# Reading an Antibody Interface on Integration Host Factor Subunit Beta, One Swap at a Time

Target, bacterial integration host factor subunit beta: MIETPKKKPEVPKSVLIKRIADKETRLPNKVVAEVVTEMLNHVVGTLARGEHMEVRGFGSLKLRHRARRCARNPKTGEPVEMDCKCVPHFKPGKGLREAVK

Starting antibody, heavy and light variable domains: VH: EVKLQESGPSLVKPSQTLSLTCSVTGDSITNGGWSWIRQFPGNRLEYMGFVAKDGRTGYNPSLKSRISITRDTSKNQYYLDLNSVTTEDTAVYYCANSRLVYWGQGTTVTVSS VL: DIELTQSPATLSVTPGNSVSISCRASQSLELDEDINSLFWYQQKSHESPRLLIKYATDLESGIPSRFSGSGSGTDFTLSINSVETEDLAVYFCQQSYSFPLTFGGGTKLEIK

Structure prediction before any mutation:
């Protein structure tokens, strides 16, 4: 057997908070954690209102409205759009695309 | 490797200002934040305050009217001034980086008449 | 200010045995799921403190694996598995949850 590839490390929210806290010298750890959490909450809130979020050099976030699939009404046979599904969509900016090449 | 070294007087009279210097080698002091901590007889540690990467300061409220932390980026040094000292300020004084990973050796300061 | 209460104040142990040191915070130090702003230091006689454990559980680089940290919220433990004679020191917990940063009163580990 050839060695299996080593899994790439994931960076959960907790690791992100630690990394920022380790670099931020003016803020107690509590404030760093609150800011990270609040930024993420604002992303959610912005998208939930149907608004766009844009961070220059990083990317943009918006909702896309997609019908999940058509189904038919069992009584009439007519097509029925079951549920319109909203999904978040991230469009990477130039800076991010170039940094990861 | 980052190294810190405290210097200054070992004896200060009551009501005077205690002034200490921390010399930093192995990194520029503009790349991070820097702290002062003191340790009283009996081992109790007290965080005194910091100067941040951008030059802003924060002080322990227990000391805020008496303490000043400054830096000189050209000498790669930062400083502690503690005004109006009393015998209760007798302690070992440490400089350290803001995350308290790199510490100096500590310098003993006695406040006595 | 967040008070950190350590116990016991003094602990005597025979080399090879294991010990635990307790630190209780006056309020929760939890930053988010499973991360706590609690740090452990070792201070040997006539030396400055040495960081052992970050964020309650993360072993600092270069620290022997016989040291470990556990706990969350308000209750934290430093464990030393198979104590060695070089572990003679005072041990402190420290919080960076809120300003000012504060330290526990210390636990003196004596070797019999």
């Amino acid at each position: 057997m050839i060695e299996t590839p080593k899994k790439k490390p994931e960076v959960p929210k907790s690791v992100l908070i630690k990394r920022i806290a380790d670099k931020e010298t003016r803020l107690p750890n509590k404030v760093v954690a609150e800011v990270v959490t609040e930024m993420l909450n604002h992303v959610v809130g912005t998208l939930a209102r149907g608004e766009h979020m844009e961070v220059r050099g990083f990317g943009s976030l918006k909702l896309r409205h997609r019908a999940r699939r058509c189904a038919r009404n069992p009584k009439t046979g007519e097509p029925v759009e079951m549920d319109c599904k909203c999904v978040p969509h991230f469009k990477p900016g130039k800076g991010l695309r170039e940094a990861v090449k | 490797e980052v190294k810190l070294q405290e210097s200054g007087p070992s004896l200060v009279k009551p009501s005077q200002t205690l002034s200490l210097t921390c010399s930093v080698t192995g990194d520029s002091i503009t790349n991070g934040g820097w702290s002062w901590i003191r340790q009283f007889p009996g081992n109790r540690l007290e965080y005194m305050g910091f100067v941040a990467k951008d030059g802003r300061t924060g002080y322990n409220p227990s000391l805020k009217s008496r303490i000043s932390i400054t830096r000189d980026t050209s000498k790669n040094q930062y400083y502690l001034d503690l005004n109006s000292v009393t015998t209760e300020d007798t302690a070992v004084y440490y400089c350290a980086n803001s995350r308290l990973v790199y510490w100096g050796q500590g310098t003993t300061v006695t406040v006595s008449s | 200010d967040i008070e950190l209460t350590q116990s016991p104040a003094t602990l005597s142990v025979t080399p090879g045995n294991s010990v635990s040191i307790s630190c209780r915070a006056s309020q929760s130090l939890e930053l988010d799921e499973d991360i706590n702003s609690l740090f452990w230091y070792q201070q040997k006689s006539h030396e400055s403190p040495r960081l052992l454990i970050k964020y309650a559980t993360d072993l600092e680089s270069g620290i022997p694996s016989r040291f470990s940290g556990s706990g969350s919220g308000t209750d934290f433990t430093l464990s030393i598995n198979s104590v060695e004679t070089e572990d003679l020191a005072v041990y402190f917990c420290q919080q960076s949850y809120s300003f000012p940063l504060t330290f526990g009163g210390g636990t003196k580990l004596e070797i019999k």

Integration host factor is a bacterial protein that binds and bends DNA. Here it is the target, and the binder is an antibody. The prefixes H: and L: mark the binder's heavy and light chains; residues without a prefix belong to the target. Antibody numbering simply runs along each chain as shown.

All structures, contacts and binding changes below are computational predictions; none has been confirmed by experiment.

The site combines helical residues, from Lys13 to Lys18, Ala21 and Asp22, and Asn29 to Ala33, with a loop running from Glu24 to Pro28. It is rich in charge: Lys13, Lys18, Arg26 and Lys30 are basic, while Asp22 and Glu24 are acidic. Small nonpolar patches lie between them, at Ile17 and Ala33. In the starting model, the heavy chain mostly covers the loop and the light chain mostly covers the helices.

Each variant is built on the best design so far, called the baseline. A swap carries forward only if its variant becomes the new baseline. Try to guess each outcome before reading on.

## L:D32I

L:Asp32 sits in CDR-L1. It packs against Lys13 and Ile17 and forms a salt bridge with Lys13. The swap puts a nonpolar, branched side chain there.

This variant is predicted to be destabilizing for binding, so the baseline stays. Isoleucine cannot form the salt bridge, but the model gives the new residue no reliable placement, so the contacts leave the cause open.

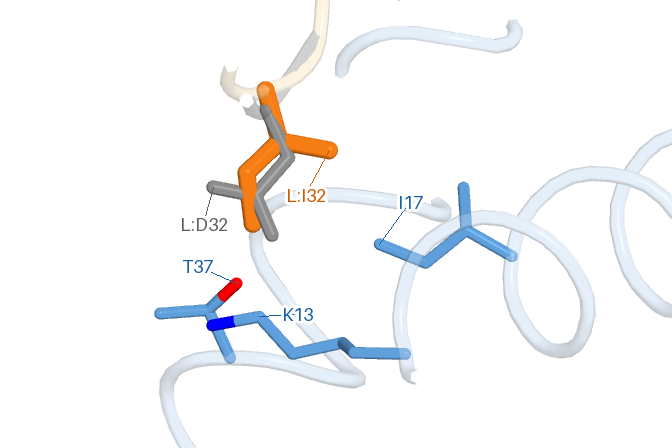
Close-up of L:D32I, with the old side chain gray, the new one orange, and target residues Lys13, Ile17 and Thr37 blue. The close-ups each come from a single predicted structure, whose polar contacts are dashed; the text goes by what most predictions agree on, which may be fewer bonds.

## H:R99E with L:L31F

H:Arg99, in CDR-H3, packs against Asp22. L:Leu31, in CDR-L1, packs against Asn29 and Ala33. One swap reverses a charge; the other enlarges a nonpolar side chain.

Evaluated together, H:R99E and L:L31F are predicted to bind far more weakly than the baseline, which is kept. Neither new residue is placed reliably. Glutamate near the acidic Asp22 may contribute through like charge, but the pair cannot be separated.

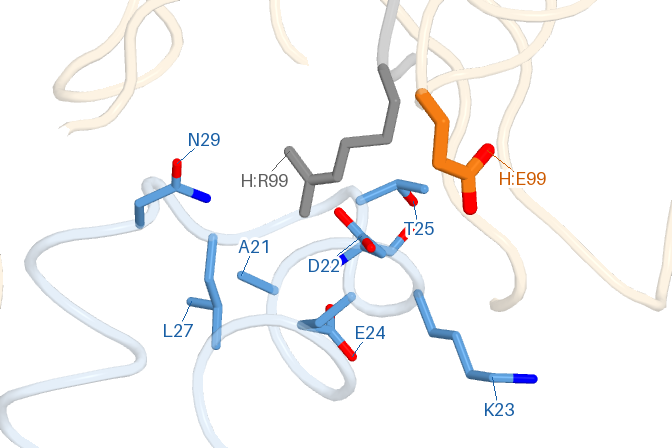
Close-up of H:R99E near target residues Asp22, Glu24 and Thr25.

## L:I35L

L:Ile35, in CDR-L1, packs against Ser14, Ile17 and Lys18. Leucine has the same size and the same nonpolar character, but branches at a different point.

After L:I35L, the binder is predicted to show a gain in affinity over the baseline, and leucine carries forward. It touches the same three target residues. Elsewhere, H:Lys53 gains packing on Thr25 while H:Ser98 loses it. The different side-chain shape may fit better, though the contacts do not show why.

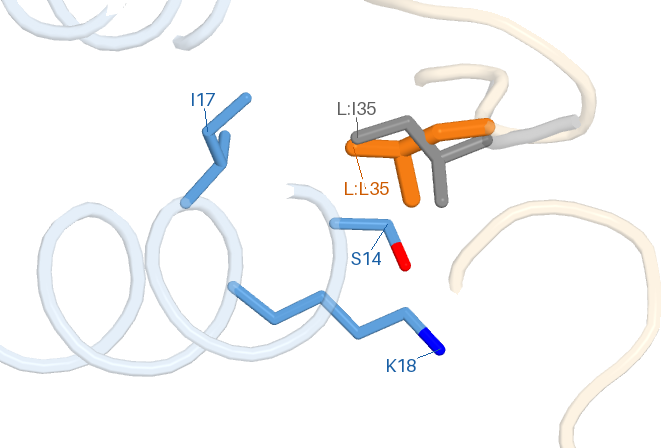
Close-up of L:I35L against target residues Ser14, Ile17 and Lys18.

## L:F99L

L:Phe99 lies in CDR-L3, at the edge of the interface, with only marginal contact to Pro28. Leucine is smaller and not aromatic, but still nonpolar.

What L:F99L does, basically, is leave predicted binding as it was, and the baseline keeps phenylalanine. Leucine packs against Pro28 more clearly than its predecessor. That extra contact brings no predicted gain, perhaps because both side chains suit a nonpolar neighbor.

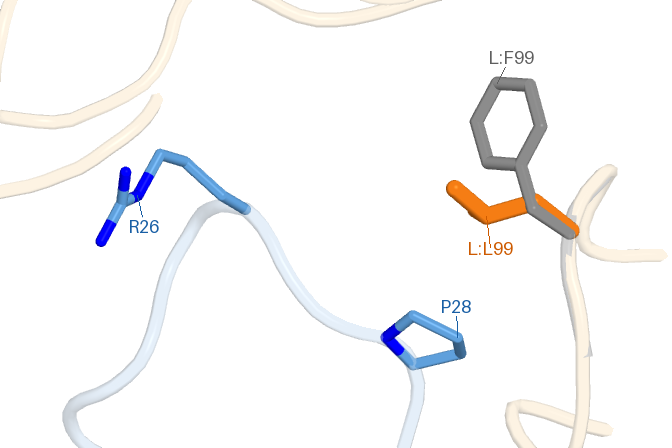
Close-up of L:F99L near target residues Arg26 and Pro28.

## H:R56Y

H:Arg56, in CDR-H2, packs against Arg26, so two positive charges sit close together. Tyrosine removes one charge and offers an aromatic ring.

This variant is predicted to be stabilizing for binding, and tyrosine joins the baseline. H:Tyr56 still packs against Arg26. The likely reason is that the swap relieves like-charge repulsion while keeping a large side chain against the arginine.

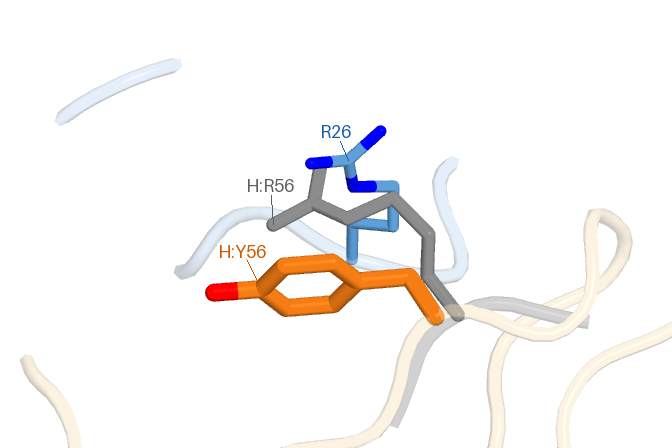
Close-up of H:R56Y against target residue Arg26.

## H:G32W with H:D54G

H:Gly32, in CDR-H1, makes only slight contact with Thr25. H:Asp54, in CDR-H2, forms a salt bridge with Arg26. The variant adds a very large aromatic side chain at the first position and removes the side chain at the second.

Evaluated together, H:G32W and H:D54G are predicted to bind far more weakly than the baseline, which stands. H:Trp32 packs against Glu24, and H:Ser98 gains a hydrogen bond to Glu24. Against that, H:Gly54 has no lasting target contact, H:Phe50 loses its packing on Arg26, and H:Ala52 loses its packing on Thr25 and Arg26. Loss of the salt bridge is a plausible contributor, but the two swaps are not isolated.

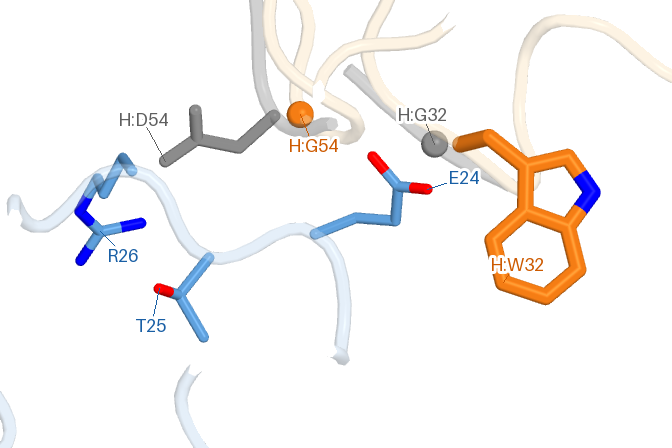
Close-up of H:G32W and H:D54G near target residues Glu24, Thr25 and Arg26.

## H:S98D with L:S98R

These two serines share a number but sit on different chains. H:Ser98, in CDR-H3, lies at the fringe of Glu24 and Thr25; L:Ser98, in CDR-L3, lies at the fringe of Pro28. The swaps introduce an acid and a base respectively.

After H:S98D and L:S98R, the binder is predicted to show a loss in affinity relative to the baseline, which is unchanged. H:Asp98 packs against Thr25 and hydrogen-bonds to it, and H:Phe50 also gains packing there. H:Lys53 loses both its backbone hydrogen bond and its packing on Thr25, while L:Arg98 stays marginal. An acid near Glu24 may be unfavorable, though the pair hides each swap's share.

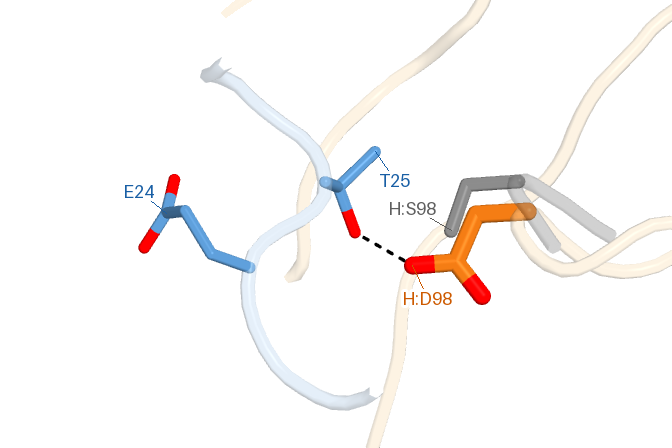
Close-up of H:S98D near target residues Glu24 and Thr25.

## H:D54N with H:Y56H

Both positions are in CDR-H2 and both face Arg26: H:Asp54 through a salt bridge, H:Tyr56 through packing. Asparagine is close in size to aspartate but uncharged; histidine is a smaller ring than tyrosine.

What H:D54N and H:Y56H do together, basically, is reduce predicted binding, so neither is kept. Both new residues have only marginal contact with Arg26, and H:Lys53 loses its packing on Thr25. The weaker hold on Arg26 is a reasonable explanation, but it cannot be assigned to one swap.

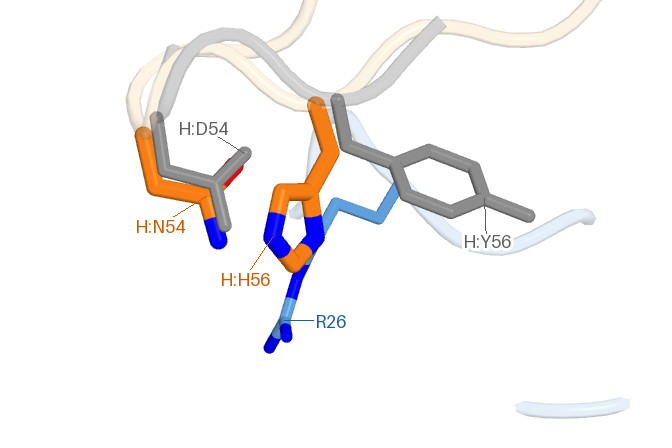
Close-up of H:D54N and H:Y56H near target residue Arg26.

## L:D32I, on the current baseline

The first swap returns, now with L:Leu35 and H:Tyr56 in place. L:Asp32 still packs against Lys13 and Ile17 and still forms its salt bridge with Lys13.

This variant is predicted to be neutral for binding, and aspartate stays in the baseline. This time isoleucine has a clear placement, packing against Lys13, Ser14 and Ile17. The added nonpolar contact may offset the lost salt bridge. Why the result differs from the earlier one is not settled by the contacts.

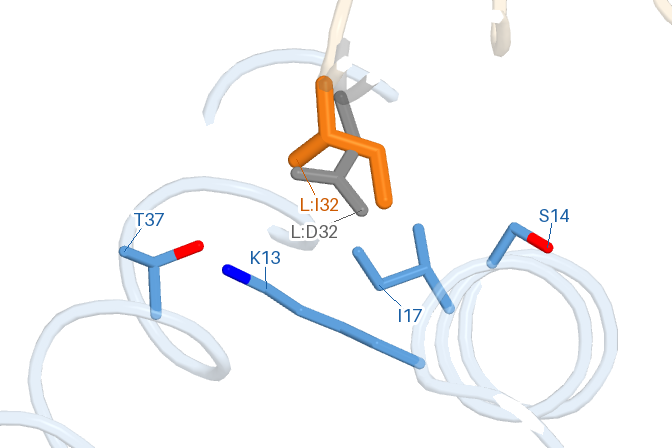
Close-up of L:D32I near target residues Lys13, Ser14, Ile17 and Thr37.

## H:K53H

H:Lys53, in CDR-H2, makes a backbone hydrogen bond to Thr25 and packs against it. Histidine replaces a long, charged chain with a compact polar ring.

Evaluated alone, H:K53H is predicted to bind as strongly as the baseline, which keeps lysine. The backbone hydrogen bond survives, and a further hydrogen bond to Thr25 replaces the packing. Retention of the backbone contact may explain the tolerance.

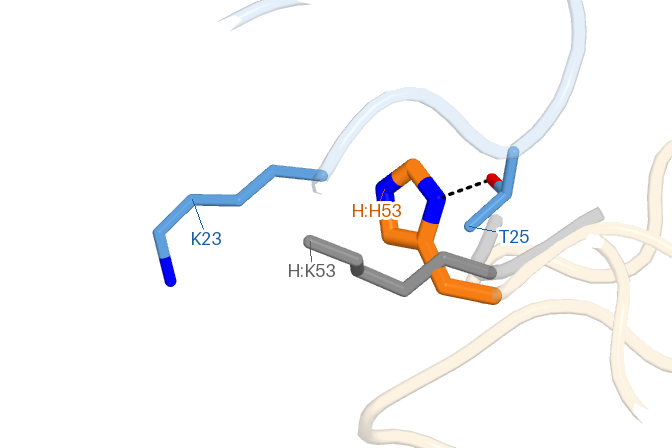
Close-up of H:K53H near target residues Lys23 and Thr25.

## H:R99N with L:S98M

In the current baseline, H:Arg99 packs against Asp22 and forms a salt bridge with it. L:Ser98 remains marginal to Pro28. Asparagine is shorter and uncharged; methionine is longer and nonpolar.

After H:R99N and L:S98M, the binder is predicted to show parity in affinity with the baseline, which does not change. The H:Asn99 side chain hydrogen-bonds to the backbone of Asp22, while L:Met98 only grazes Pro28 and Lys30. H:Phe50 gains packing on Thr25, H:Ser98 a hydrogen bond to Thr25, and L:Phe99 packing on Arg26. H:Lys53 loses both its contacts with Thr25. These gains may balance the losses, including that of the salt bridge.

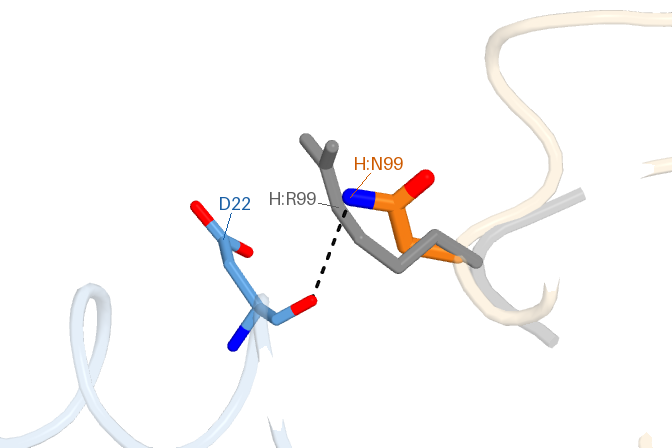
Close-up of H:R99N near target residue Asp22.

## H:K53Q

H:Lys53 is tested again, with its backbone hydrogen bond and packing on Thr25 both present. Glutamine is polar but uncharged.

What H:K53Q does, basically, is leave predicted binding as it was, so lysine remains. Glutamine keeps both kinds of contact with Thr25, which suggests that the positive charge matters little here.

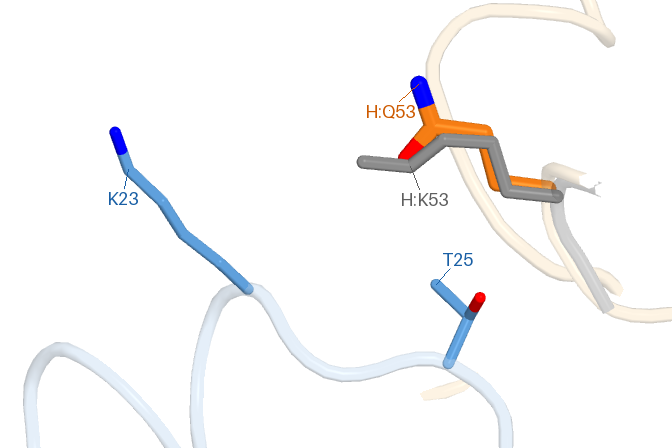
Close-up of H:K53Q near target residues Lys23 and Thr25.

## L:L31G

L:Leu31 packs against Asn29 and Ala33 from CDR-L1. Glycine leaves no side chain to fill that space.

This variant is predicted to be strongly destabilizing for binding, and leucine stays. The model does not place the glycine reliably, so new contacts cannot be read. Loss of the nonpolar side chain is the simplest likely reason.

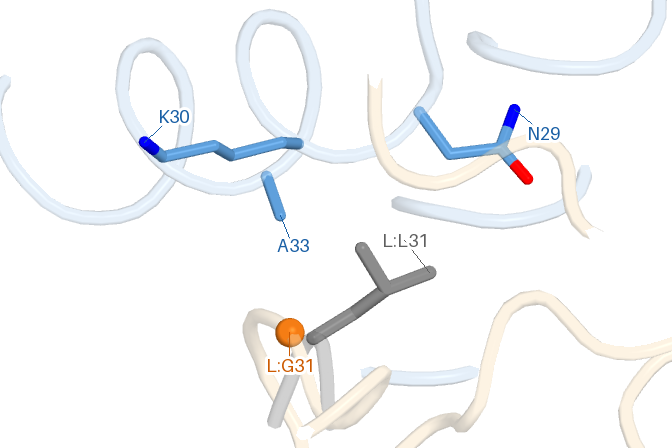
Close-up of L:L31G, laid onto the earlier design's pose, near target residues Asn29, Lys30 and Ala33.

## L:L35Y

L:Leu35, carried forward earlier, packs against Ser14, Ile17 and Lys18. Tyrosine is larger, aromatic and partly polar.

Evaluated alone, L:L35Y is predicted to bind far more weakly than the baseline, which keeps leucine. The new side chain has no reliable placement. It may simply be too bulky for this spot.

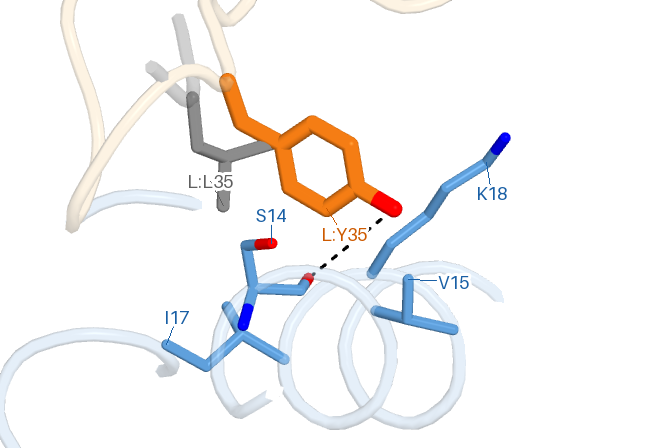
Close-up of L:L35Y near target residues Ser14, Ile17 and Lys18.

## H:R99K with L:L35A

H:Arg99 packs against Asp22 and forms a salt bridge with it; L:Leu35 packs against Ser14, Ile17 and Lys18. Lysine keeps the positive charge at the first position, while alanine trims the second to a small nonpolar stub.

After H:R99K and L:L35A, the binder is predicted to show a gain in affinity over the baseline, and both swaps carry forward. The H:Lys99 side chain hydrogen-bonds to the backbone of Ala21 and Glu24 and packs against Asp22, though the salt bridge is gone. L:Ala35 keeps Ser14 and Lys18 but loses Ile17. Nearby, L:Asp32 packs against Ser14 and its side chain hydrogen-bonds to the Ser14 backbone, while the L:Asp34 backbone hydrogen-bonds to Lys18. These new polar contacts may outweigh the lost packing, but the swaps' shares are unknown.

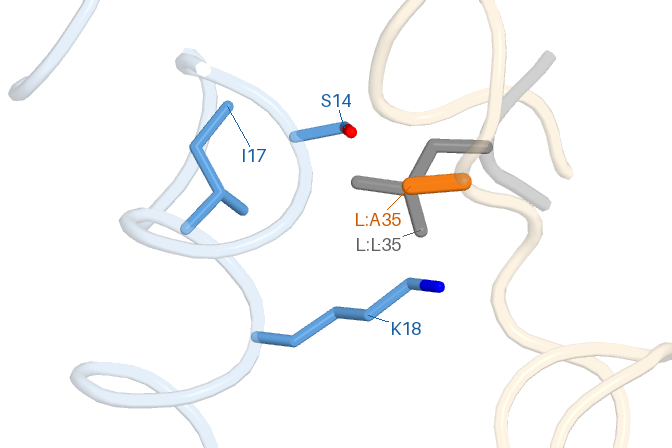
Close-up of L:L35A near target residues Ser14, Ile17 and Lys18.

## H:Y56D with H:K99V

H:Tyr56 packs against Arg26. The H:Lys99 side chain hydrogen-bonds to the backbone of Ala21 and Glu24, and also packs against Asp22. The variant puts an acid at the first position and a short nonpolar side chain at the second.

What H:Y56D and H:K99V do together, basically, is sharply reduce predicted binding, and the baseline keeps tyrosine and lysine. H:Asp56 has no lasting target contact, despite the basic Arg26 nearby. H:Val99 still packs against Asp22, but its side chain cannot hydrogen-bond. Lost contacts at both positions may contribute.

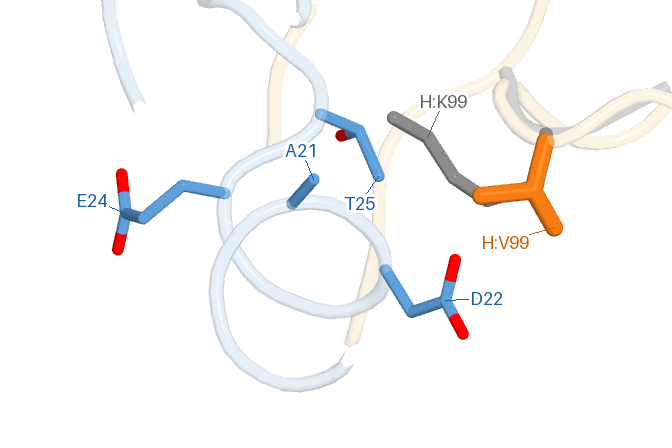
Close-up of H:K99V near target residues Ala21, Asp22 and Glu24.

## H:Y56S

H:Tyr56 is now changed alone. Serine is small and polar, with no ring to lay against Arg26.

This variant is predicted to be destabilizing for binding, so tyrosine stays. H:Ser56 has only marginal contact with Arg26, and L:Asp32 loses its packing on Lys13. The likely reason is that serine is too small to replace the aromatic packing.

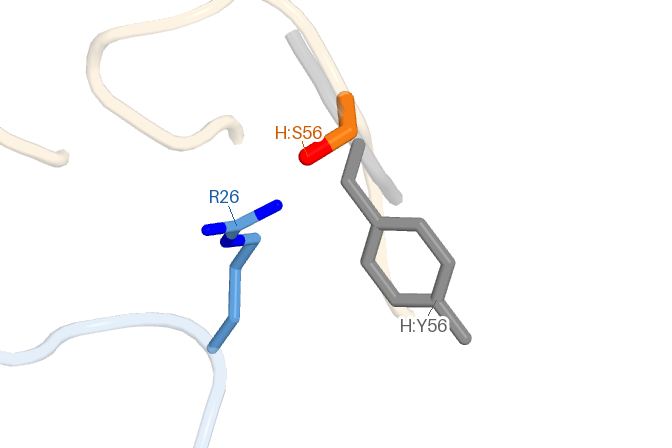
Close-up of H:Y56S near target residue Arg26.

## The final design

The overall best design differs from the start by H:R56Y, H:R99K and L:I35A, the last reached by way of leucine. Its predicted binding is far stronger than the start's, and its modelled interface carries moderate confidence.

Final antibody, heavy and light variable domains: VH: EVKLQESGPSLVKPSQTLSLTCSVTGDSITNGGWSWIRQFPGNRLEYMGFVAKDGYTGYNPSLKSRISITRDTSKNQYYLDLNSVTTEDTAVYYCANSKLVYWGQGTTVTVSS VL: DIELTQSPATLSVTPGNSVSISCRASQSLELDEDANSLFWYQQKSHESPRLLIKYATDLESGIPSRFSGSGSGTDFTLSINSVETEDLAVYFCQQSYSFPLTFGGGTKLEIK

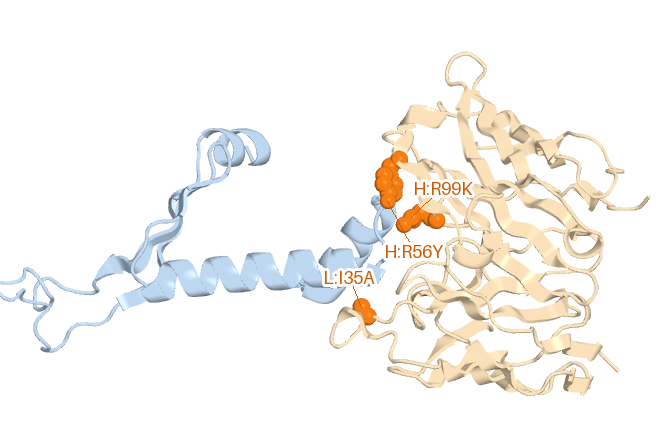
The whole final complex, with the target pale blue, the binder pale orange, and the side chains that differ from the start shown as orange spheres.

## What this target wants from a binder

At Arg26, the predictions favor a large aromatic side chain at H:56 that adds no positive charge. Tyrosine improves on arginine, and serine alone is worse; histidine and aspartate appear only in weaker pairs, so their own effects are uncertain. Keeping H:Asp54 for its salt bridge also looks wise, although both of its replacements were tested alongside other swaps.

Near Asp22, H:99 appears to suit a side chain that can make polar contacts. Lysine belongs to the best design, and asparagine holds level in a pair. Glutamate and valine fall in much weaker pairs, which makes them poor first choices rather than proven faults.

Along the helices, L:31 needs a nonpolar side chain with some bulk: leucine works, and glycine is much worse. Phenylalanine is doubtful, since it was tested only in a pair. L:35 favors a compact nonpolar side chain. Leucine improves on isoleucine, alanine belongs to a better pair, and tyrosine is much worse. Aspartate at L:32 is a sensible default, yet isoleucine ranges from worse to level depending on the baseline.

Some positions are forgiving. H:53 accepts lysine, histidine or glutamine, and L:99 accepts phenylalanine or leucine. Other contacts in the final model, such as the salt bridge from L:Asp58 to Lys18 and the hydrogen bonds from L:Ser37 and L:Ser96 to Asn29, were never varied. They are reasonable to preserve, but their importance remains untested.

The general lesson is to match charge at the basic and acidic residues, fit side-chain size to each nonpolar patch, and avoid judging a swap by its number of contacts alone.